The target is the transcriptional regulator MraZ from Faecalibacterium, possibly a single domain of it: MFFGRYDYTIDAKGRLNFPAKFRDAMGESFVVLEWVDNCLFALPMEEVERLADKLESDELMDSWAISGDLFSTACEVAPDKQGRILLPAELRAYAGLEKDVTVIGNRNHAEIWATEVWNARRAAVTNDQRAERLRKLHL

The starting design is a minibinder of 88 residues: MSLEEVEALHEAVASRVERFAFAIRLYSGRYRRVMAKIRNGGGRNLPENLRRAEFIRNQILKGKAEHAENKARLVVVERMLRAARRRS

Backbone model:
Amino acid sequence: MFFGRYDYTIDAKGRLNFPAKFRDAMGESFVVLEWVDNCLFALPMEEVERLADKLESDELMDSWAISGDLFSTACEVAPDKQGRILLPAELRAYAGLEKDVTVIGNRNHAEIWATEVWNARRAAVTNDQRAERLRKLHL
Amino acid sequence: MSLEEVEALHEAVASRVERFAFAIRLYSGRYRRVMAKIRNGGGRNLPENLRRAEFIRNQILKGKAEHAENKARLVVVERMLRAARRRS
């Protein structure tokens, strides 16, 4: 399980710290791929297989091409001795990773965002809107 | 091309070689599993599993073509990089 927010800086070569708390669940190597909204997903291999199964199901026949596109640009990474992963330039460009990077846990995967984009996304959902949505679930 | 530009090109091409190698490994594992279902399934979901097998095979072939292309590019770019380093 992956939880929490971690703010880091990516260097000019594309090296980015990855949370030590995530390493046991990710394994020795894991996969980074492009997701929606210009973020990257970081997935352990079993979650890569589950995602592929979901996108390649009979119910989602139109999504098979999407599966091919996602996994053809996916990057296998392993943290070095200092806990850094190397993100290739194409993935950095997709997510706008130039300096400040936010890594969040989302239960079965982690997400990598440009910090500015993450903060703008969070600001667009007001506390009143979130509270209203949660109250509807408990009513 | 400047040394910096050649270094960037080298990094990009090397990264593509690694990423297509991973795609080939992923789809090869998935191919083996779907073929096992076809062999062991007694005709269960056969049309669907045959379509899956064909999709996966095409991803492997596409990945192999891209991998070979980028490996060939890497040889050229590594020569360019050595030459640029000698000039700098």

The site on the target has a nonpolar center, formed by Val31, Met45, Val48, Phe71 and Ala74, with acidic residues on either side: Glu49, Asp53 and Glu56 along one helix, and Glu76 and Glu90 across from them. In the starting design, binder helix 1 lays Phe22, Leu26 and Tyr27 over the center and meets the acids with arginines, while helix 2 reaches target Glu56 and Trp64. Each variant's structure and change in binding are computed predictions, not measurements. All substitutions are in the binder, and each variant is made from the running best and compared with it.

With p.Arg19Pro/p.Phe20Asp, predicted affinity falls steeply. In the starting design, binder Arg19 lies against target Ala74 and Cys75 and forms a salt bridge with Glu90, while binder Phe20 only grazes target Ser72. The variant cannot be placed reliably on the target. The lost salt bridge, a proline within a helix and a new negative charge near an acidic surface are all plausible causes, which this pair cannot separate.

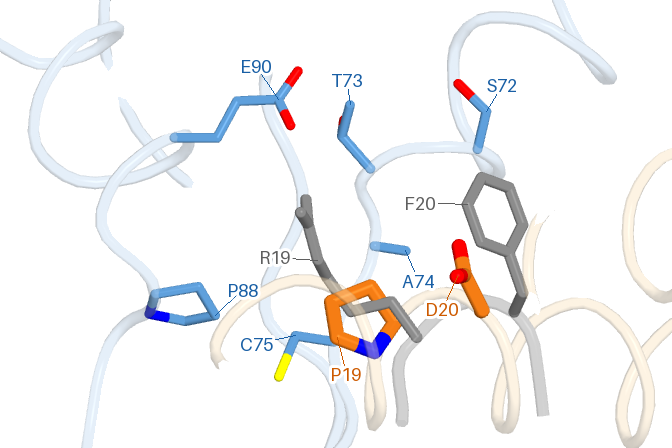
The site of p.Arg19Pro/p.Phe20Asp, with old side chains in gray, new ones in orange, and target residues, including Ser72, Ala74, Cys75 and Glu90, in blue. Each close-up shows one of several predicted models, with close polar atoms joined by dashes; the text follows the consensus of the predictions, so the two can differ.

The single substitution p.Arg19His is strongly disfavored by the calculation. Again no dependable binding mode emerges, this time with no proline involved. Histidine is shorter than arginine and mostly neutral, so it probably cannot both cover target Ala74 and Cys75 and pair with Glu90.

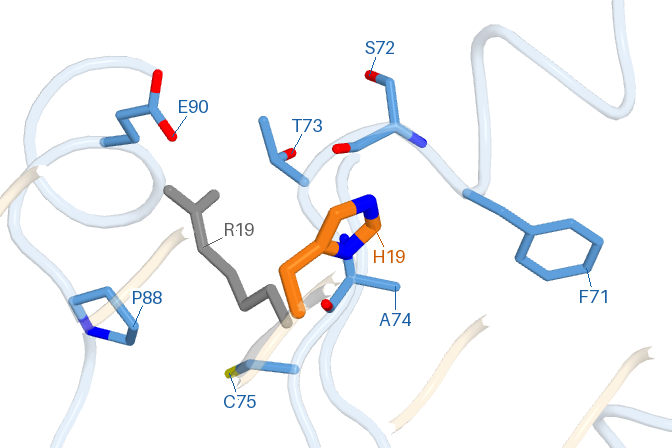
The substitution p.Arg19His near target Ala74, Cys75, Pro88 and Glu90.

In helix 2, p.Arg51Leu lowers predicted affinity. Binder Arg51 only brushes target Met61 and Trp64, whereas the leucine rests against Trp64, and binder Ser15 picks up a contact with target Pro88. These added contacts do not explain the decline. The starting design remains the running best.

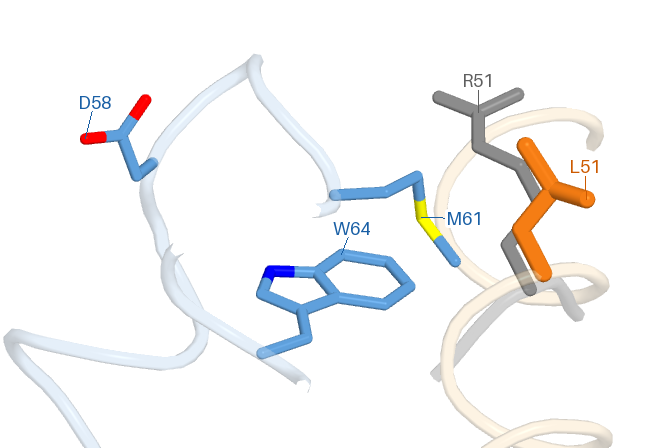
The substitution p.Arg51Leu beside target Asp58, Met61 and Trp64.

The pair p.Leu26Phe/p.Lys62Tyr is favored by the calculation and becomes the running best. Binder Leu26 touches target Val48 and Phe71; phenylalanine keeps both and extends to Met45, Glu49 and Ala52. Binder position 62 has no steady contact before or after. The larger ring probably fills the nonpolar center more completely, although neither substitution is tested alone.

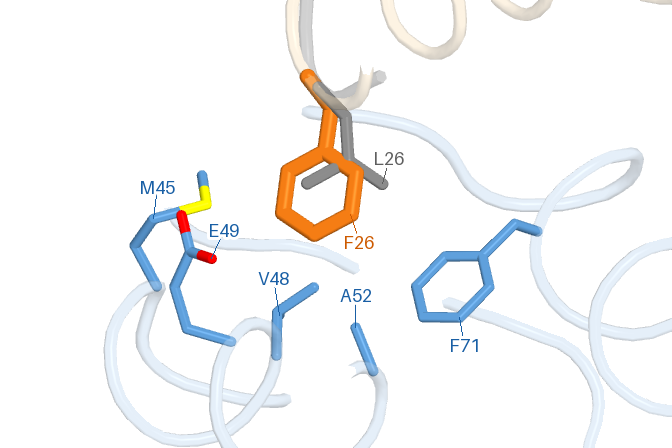
The substitution p.Leu26Phe among target Met45, Val48, Glu49, Ala52 and Phe71.

After p.Arg25Gly, predicted affinity is essentially unchanged, and the running best keeps its arginine. The salt bridge from binder Arg25 to target Glu76 disappears, while binder Arg51 gains one with target Glu59 and binder Arg52 settles against target Glu56. Either the original bridge contributes little, as is common for exposed ion pairs, or the new contacts offset its loss.

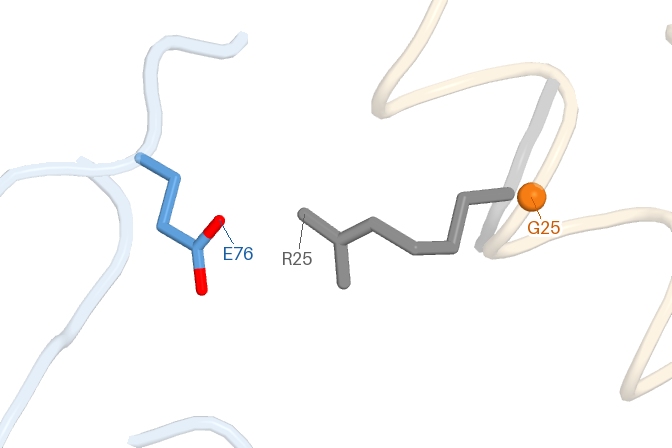
The substitution p.Arg25Gly opposite target Glu76.

Combining p.Phe26Tyr/p.Phe55Tyr brings a large fall in predicted affinity. In the running best, binder Phe26 sits in the nonpolar center and binder Phe55 lies against target Glu56 and Trp64; the variant has no convincing placement. Each substitution adds only a hydroxyl, but burying a hydroxyl without a hydrogen-bond partner is costly. That may be the trouble at either position or at both.

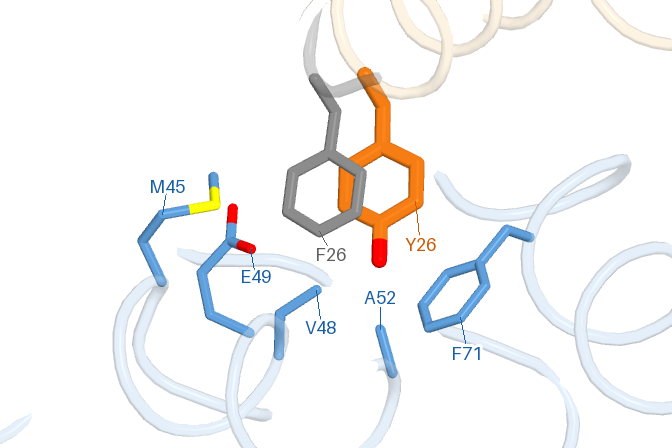
The substitution p.Phe26Tyr with target Met45, Val48, Ala52 and Phe71.

The variant p.Arg19Tyr is disfavored by the calculation. The tyrosine contacts target Phe71, Ser72 and Ala74 and hydrogen-bonds to the Phe71 backbone. However, target Glu90 loses its salt bridges to both binder Arg19 and binder Arg16. A ring seems able to supply some of the arginine's packing, but not to make up for its charge.

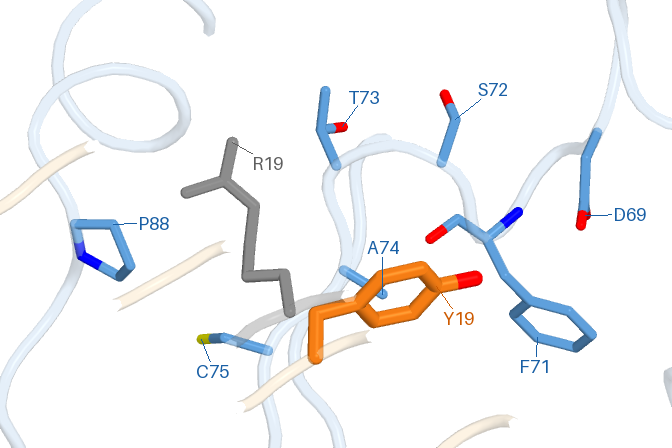
The substitution p.Arg19Tyr near target Phe71, Ser72, Ala74 and Cys75.

With p.Arg30Ala, predicted affinity drops sharply. Binder Arg30 forms salt bridges with target Glu49, Asp53 and Glu56 and leans on Ala52. A methyl group offers neither that reach nor that charge, and the binder's position becomes uncertain, which suggests that this arginine anchors helix 1 to the acidic cluster.

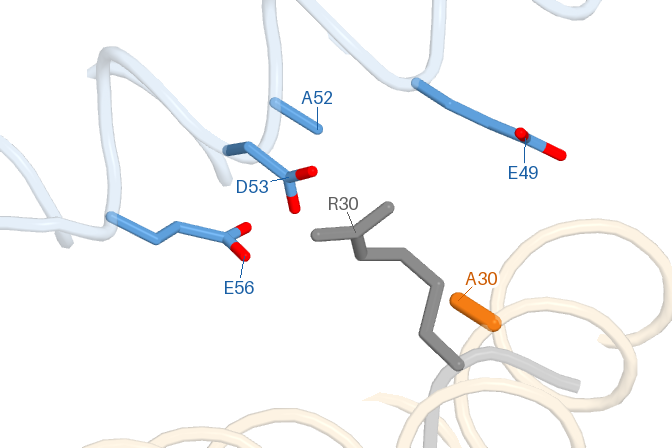
The substitution p.Arg30Ala facing target Glu49, Ala52, Asp53 and Glu56.

With p.Ala12Arg/p.Gln59Leu, predicted affinity rises, and both substitutions join the running best. Binder Ala12 hardly reaches target Glu90, while arginine lies against it, though without a salt bridge. Binder Gln59 skims target Trp64 and Gly68, while leucine makes firmer contact with Trp64 and Ser67. Elsewhere, binder Glu11 gains a hydrogen bond to the backbone of target Ala89, and binder Arg52 rests against target Glu56. Positive charge near an acid and a nonpolar side chain on an indole ring both make chemical sense, so either could be responsible.

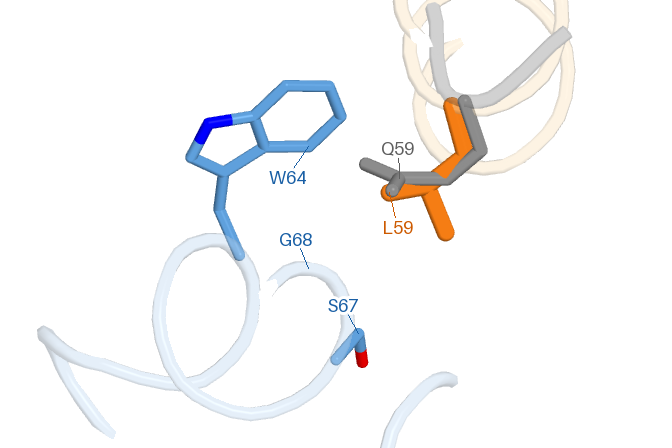
The substitution p.Gln59Leu beside target Trp64, Ser67 and Gly68.

The combination p.Arg52Lys/p.Tyr62Ala is disfavored by the calculation. Binder Arg52 has a salt bridge with target Glu56; lysine touches Glu56 and Ser57 but does not keep the bridge, despite its equal charge. Binder Tyr62, which by now lies against target Trp64, gives way to an alanine with no steady contact. Either loss could account for the result.

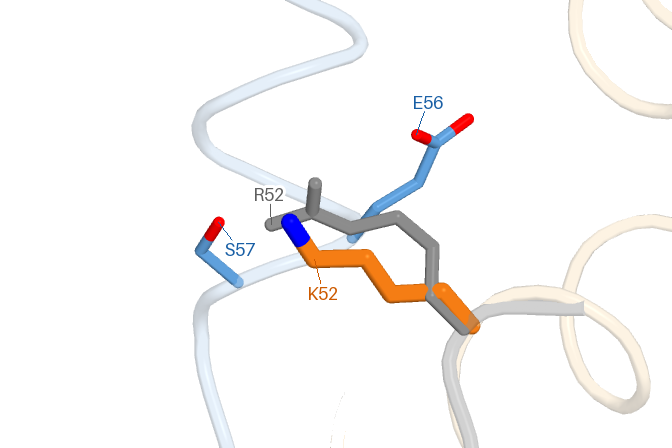
The substitution p.Arg52Lys next to target Glu56 and Ser57.

For p.Glu11Tyr/p.Tyr27Thr, predicted affinity falls. Binder position 11 trades its hydrogen bond to the target Ala89 backbone for packing against Pro88 and Ala89, and the short threonine at binder position 27 no longer reaches target Phe71. Binder Arg12 also leaves target Glu90, while binder Arg30 adds packing against target Glu56. The gains apparently fail to cover the losses, but the cost cannot be assigned to one substitution.

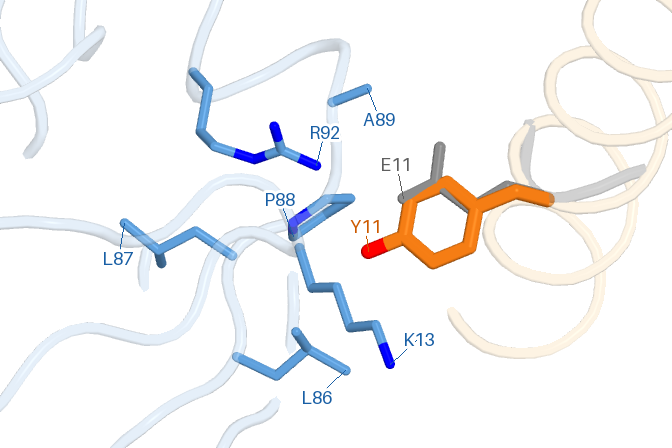
The substitution p.Glu11Tyr near target Leu87, Pro88, Ala89 and Arg92.

The substitution p.Phe26Arg is heavily disfavored by the calculation. It replaces the ring seated among target Met45, Val48, Ala52 and Phe71, and no reliable complex is predicted. Although target Glu49 is close by, the surroundings are mostly nonpolar, and burying a charge there probably costs more than an ion pair could return.

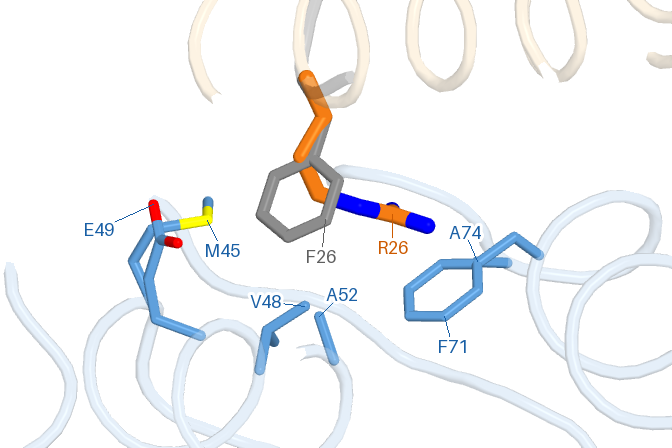
The p.Phe26Arg variant laid onto the earlier design's pose, with target Met45, Val48, Glu49 and Phe71.

Repeated on the current running best, p.Arg30Ala again sends predicted affinity far down. The side chain that bridges target Glu49, Asp53 and Glu56 is gone, and the binding mode is once more unresolved. The contacts acquired at binder positions 12 and 59 seem unable to stand in for it.

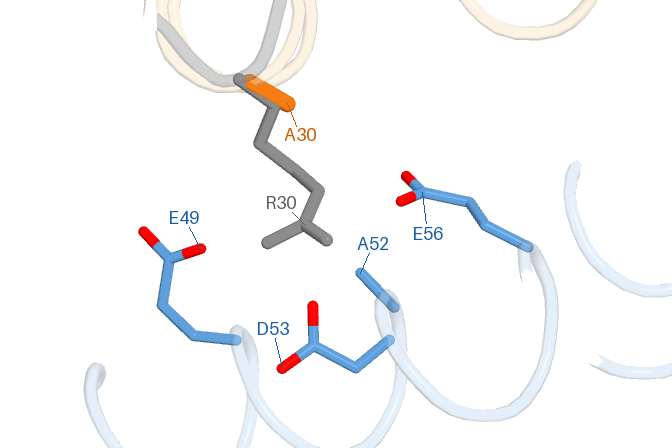
The p.Arg30Ala variant overlaid on the earlier design's pose, with target Glu49, Ala52, Asp53 and Glu56.

The substitution p.Ala23Met raises predicted affinity and is carried forward. Binder Ala23 scarcely meets target Phe71, whereas the long, flexible methionine lies against its ring. Binder Phe22 gains contact with target Ala74 and binder Tyr62 with target Gly68, while binder Arg52 loses its packing against target Glu56 but keeps the salt bridge. Here the gain belongs to one substitution, which plausibly fills spare room at the nonpolar center.

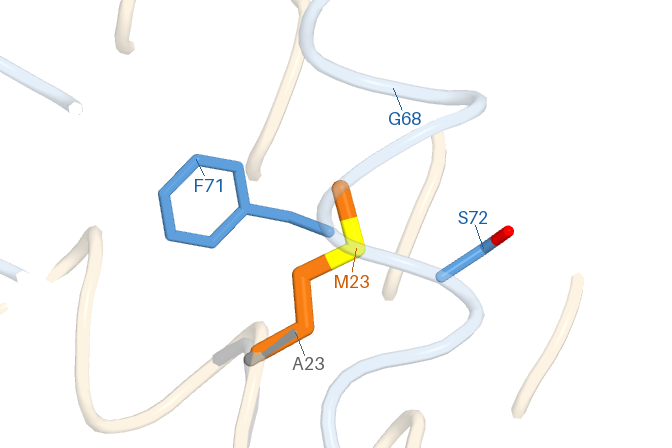
The substitution p.Ala23Met beside target Gly68, Phe71 and Ser72.

The variant p.Arg30His is disfavored by the calculation. Histidine hydrogen-bonds to target Glu49, but the arginine's salt bridges to Glu49, Asp53 and Glu56 and its contact with Ala52 are lost. Binder Arg52 also loses its bridges to target Asp53 and Glu56. A shorter, largely neutral side chain appears to satisfy only part of the acidic cluster.

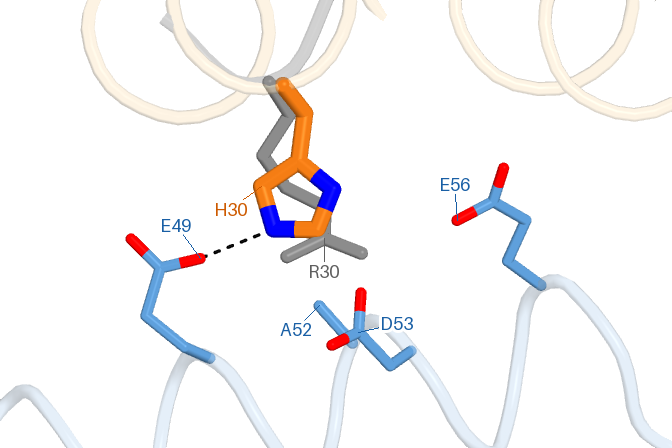
The substitution p.Arg30His facing target Glu49, Ala52, Asp53 and Glu56.

Under p.Phe22Ile/p.Arg52His, predicted affinity falls a long way. Binder Phe22 covers target Val31, Met45, Ala74 and Glu76, whereas isoleucine reaches only Cys75 and Glu76. Binder His52 hydrogen-bonds to target Glu56 and touches Met61, but lacks the arginine's salt bridges to Asp53 and Glu56. Binder Met23 also comes away from target Phe71, and binder Arg51 and Ile56 from target Glu56. Nonpolar packing and charge pairing suffer together, so their shares are unknown.

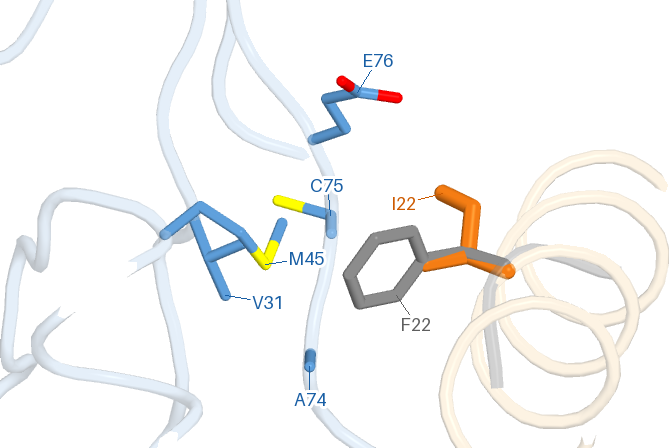
The substitution p.Phe22Ile among target Val31, Met45, Ala74, Cys75 and Glu76.

The best design overall carries p.Ala12Arg/p.Ala23Met/p.Leu26Phe/p.Gln59Leu/p.Lys62Tyr. The calculation favors it far above the starting design and models its interface with confidence.

Its sequence is: MSLEEVEALHERVASRVERFAFMIRFYSGRYRRVMAKIRNGGGRNLPENLRRAEFIRNLILYGKAEHAENKARLVVVERMLRAARRRS

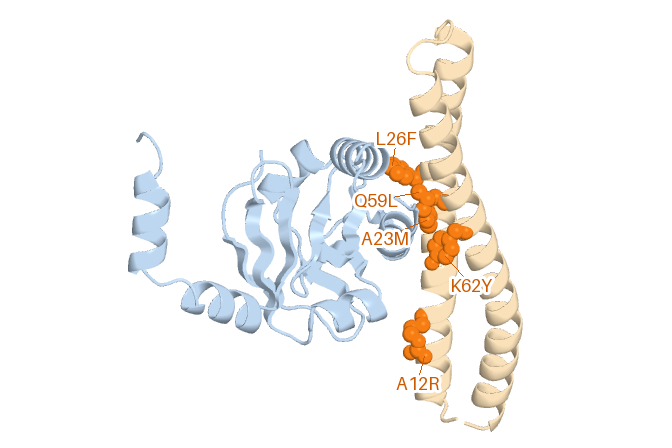
The whole final complex, with the target in pale blue, the binder in pale orange, and side chains that differ from the start as orange spheres.

Against this target, the predictions favor a binder helix with large nonpolar side chains in the middle and arginines toward each end. Binder Phe22, Met23, Phe26 and Tyr27 cover the patch around target Met45, Val48 and Phe71, with methionine at 23 the one gain traced to a single substitution. Binder Arg19 pairs with target Glu90, and binder Arg30 with target Glu49, Asp53 and Glu56; every replacement tried for either is disfavored, whereas binder Arg25 appears dispensable. On the less direct evidence of paired substitutions, the predictions also favor binder Arg12 and Arg52 beside the acids, binder Glu11 at the backbone of target Ala89, and binder Phe55, Leu59 and Tyr62 around target Trp64. They argue against removing the charge at binder position 19 or 30, putting arginine at 26 or leucine at 51, and probably against shrinking the interface aromatics or adding hydroxyls to the phenylalanines at 26 and 55.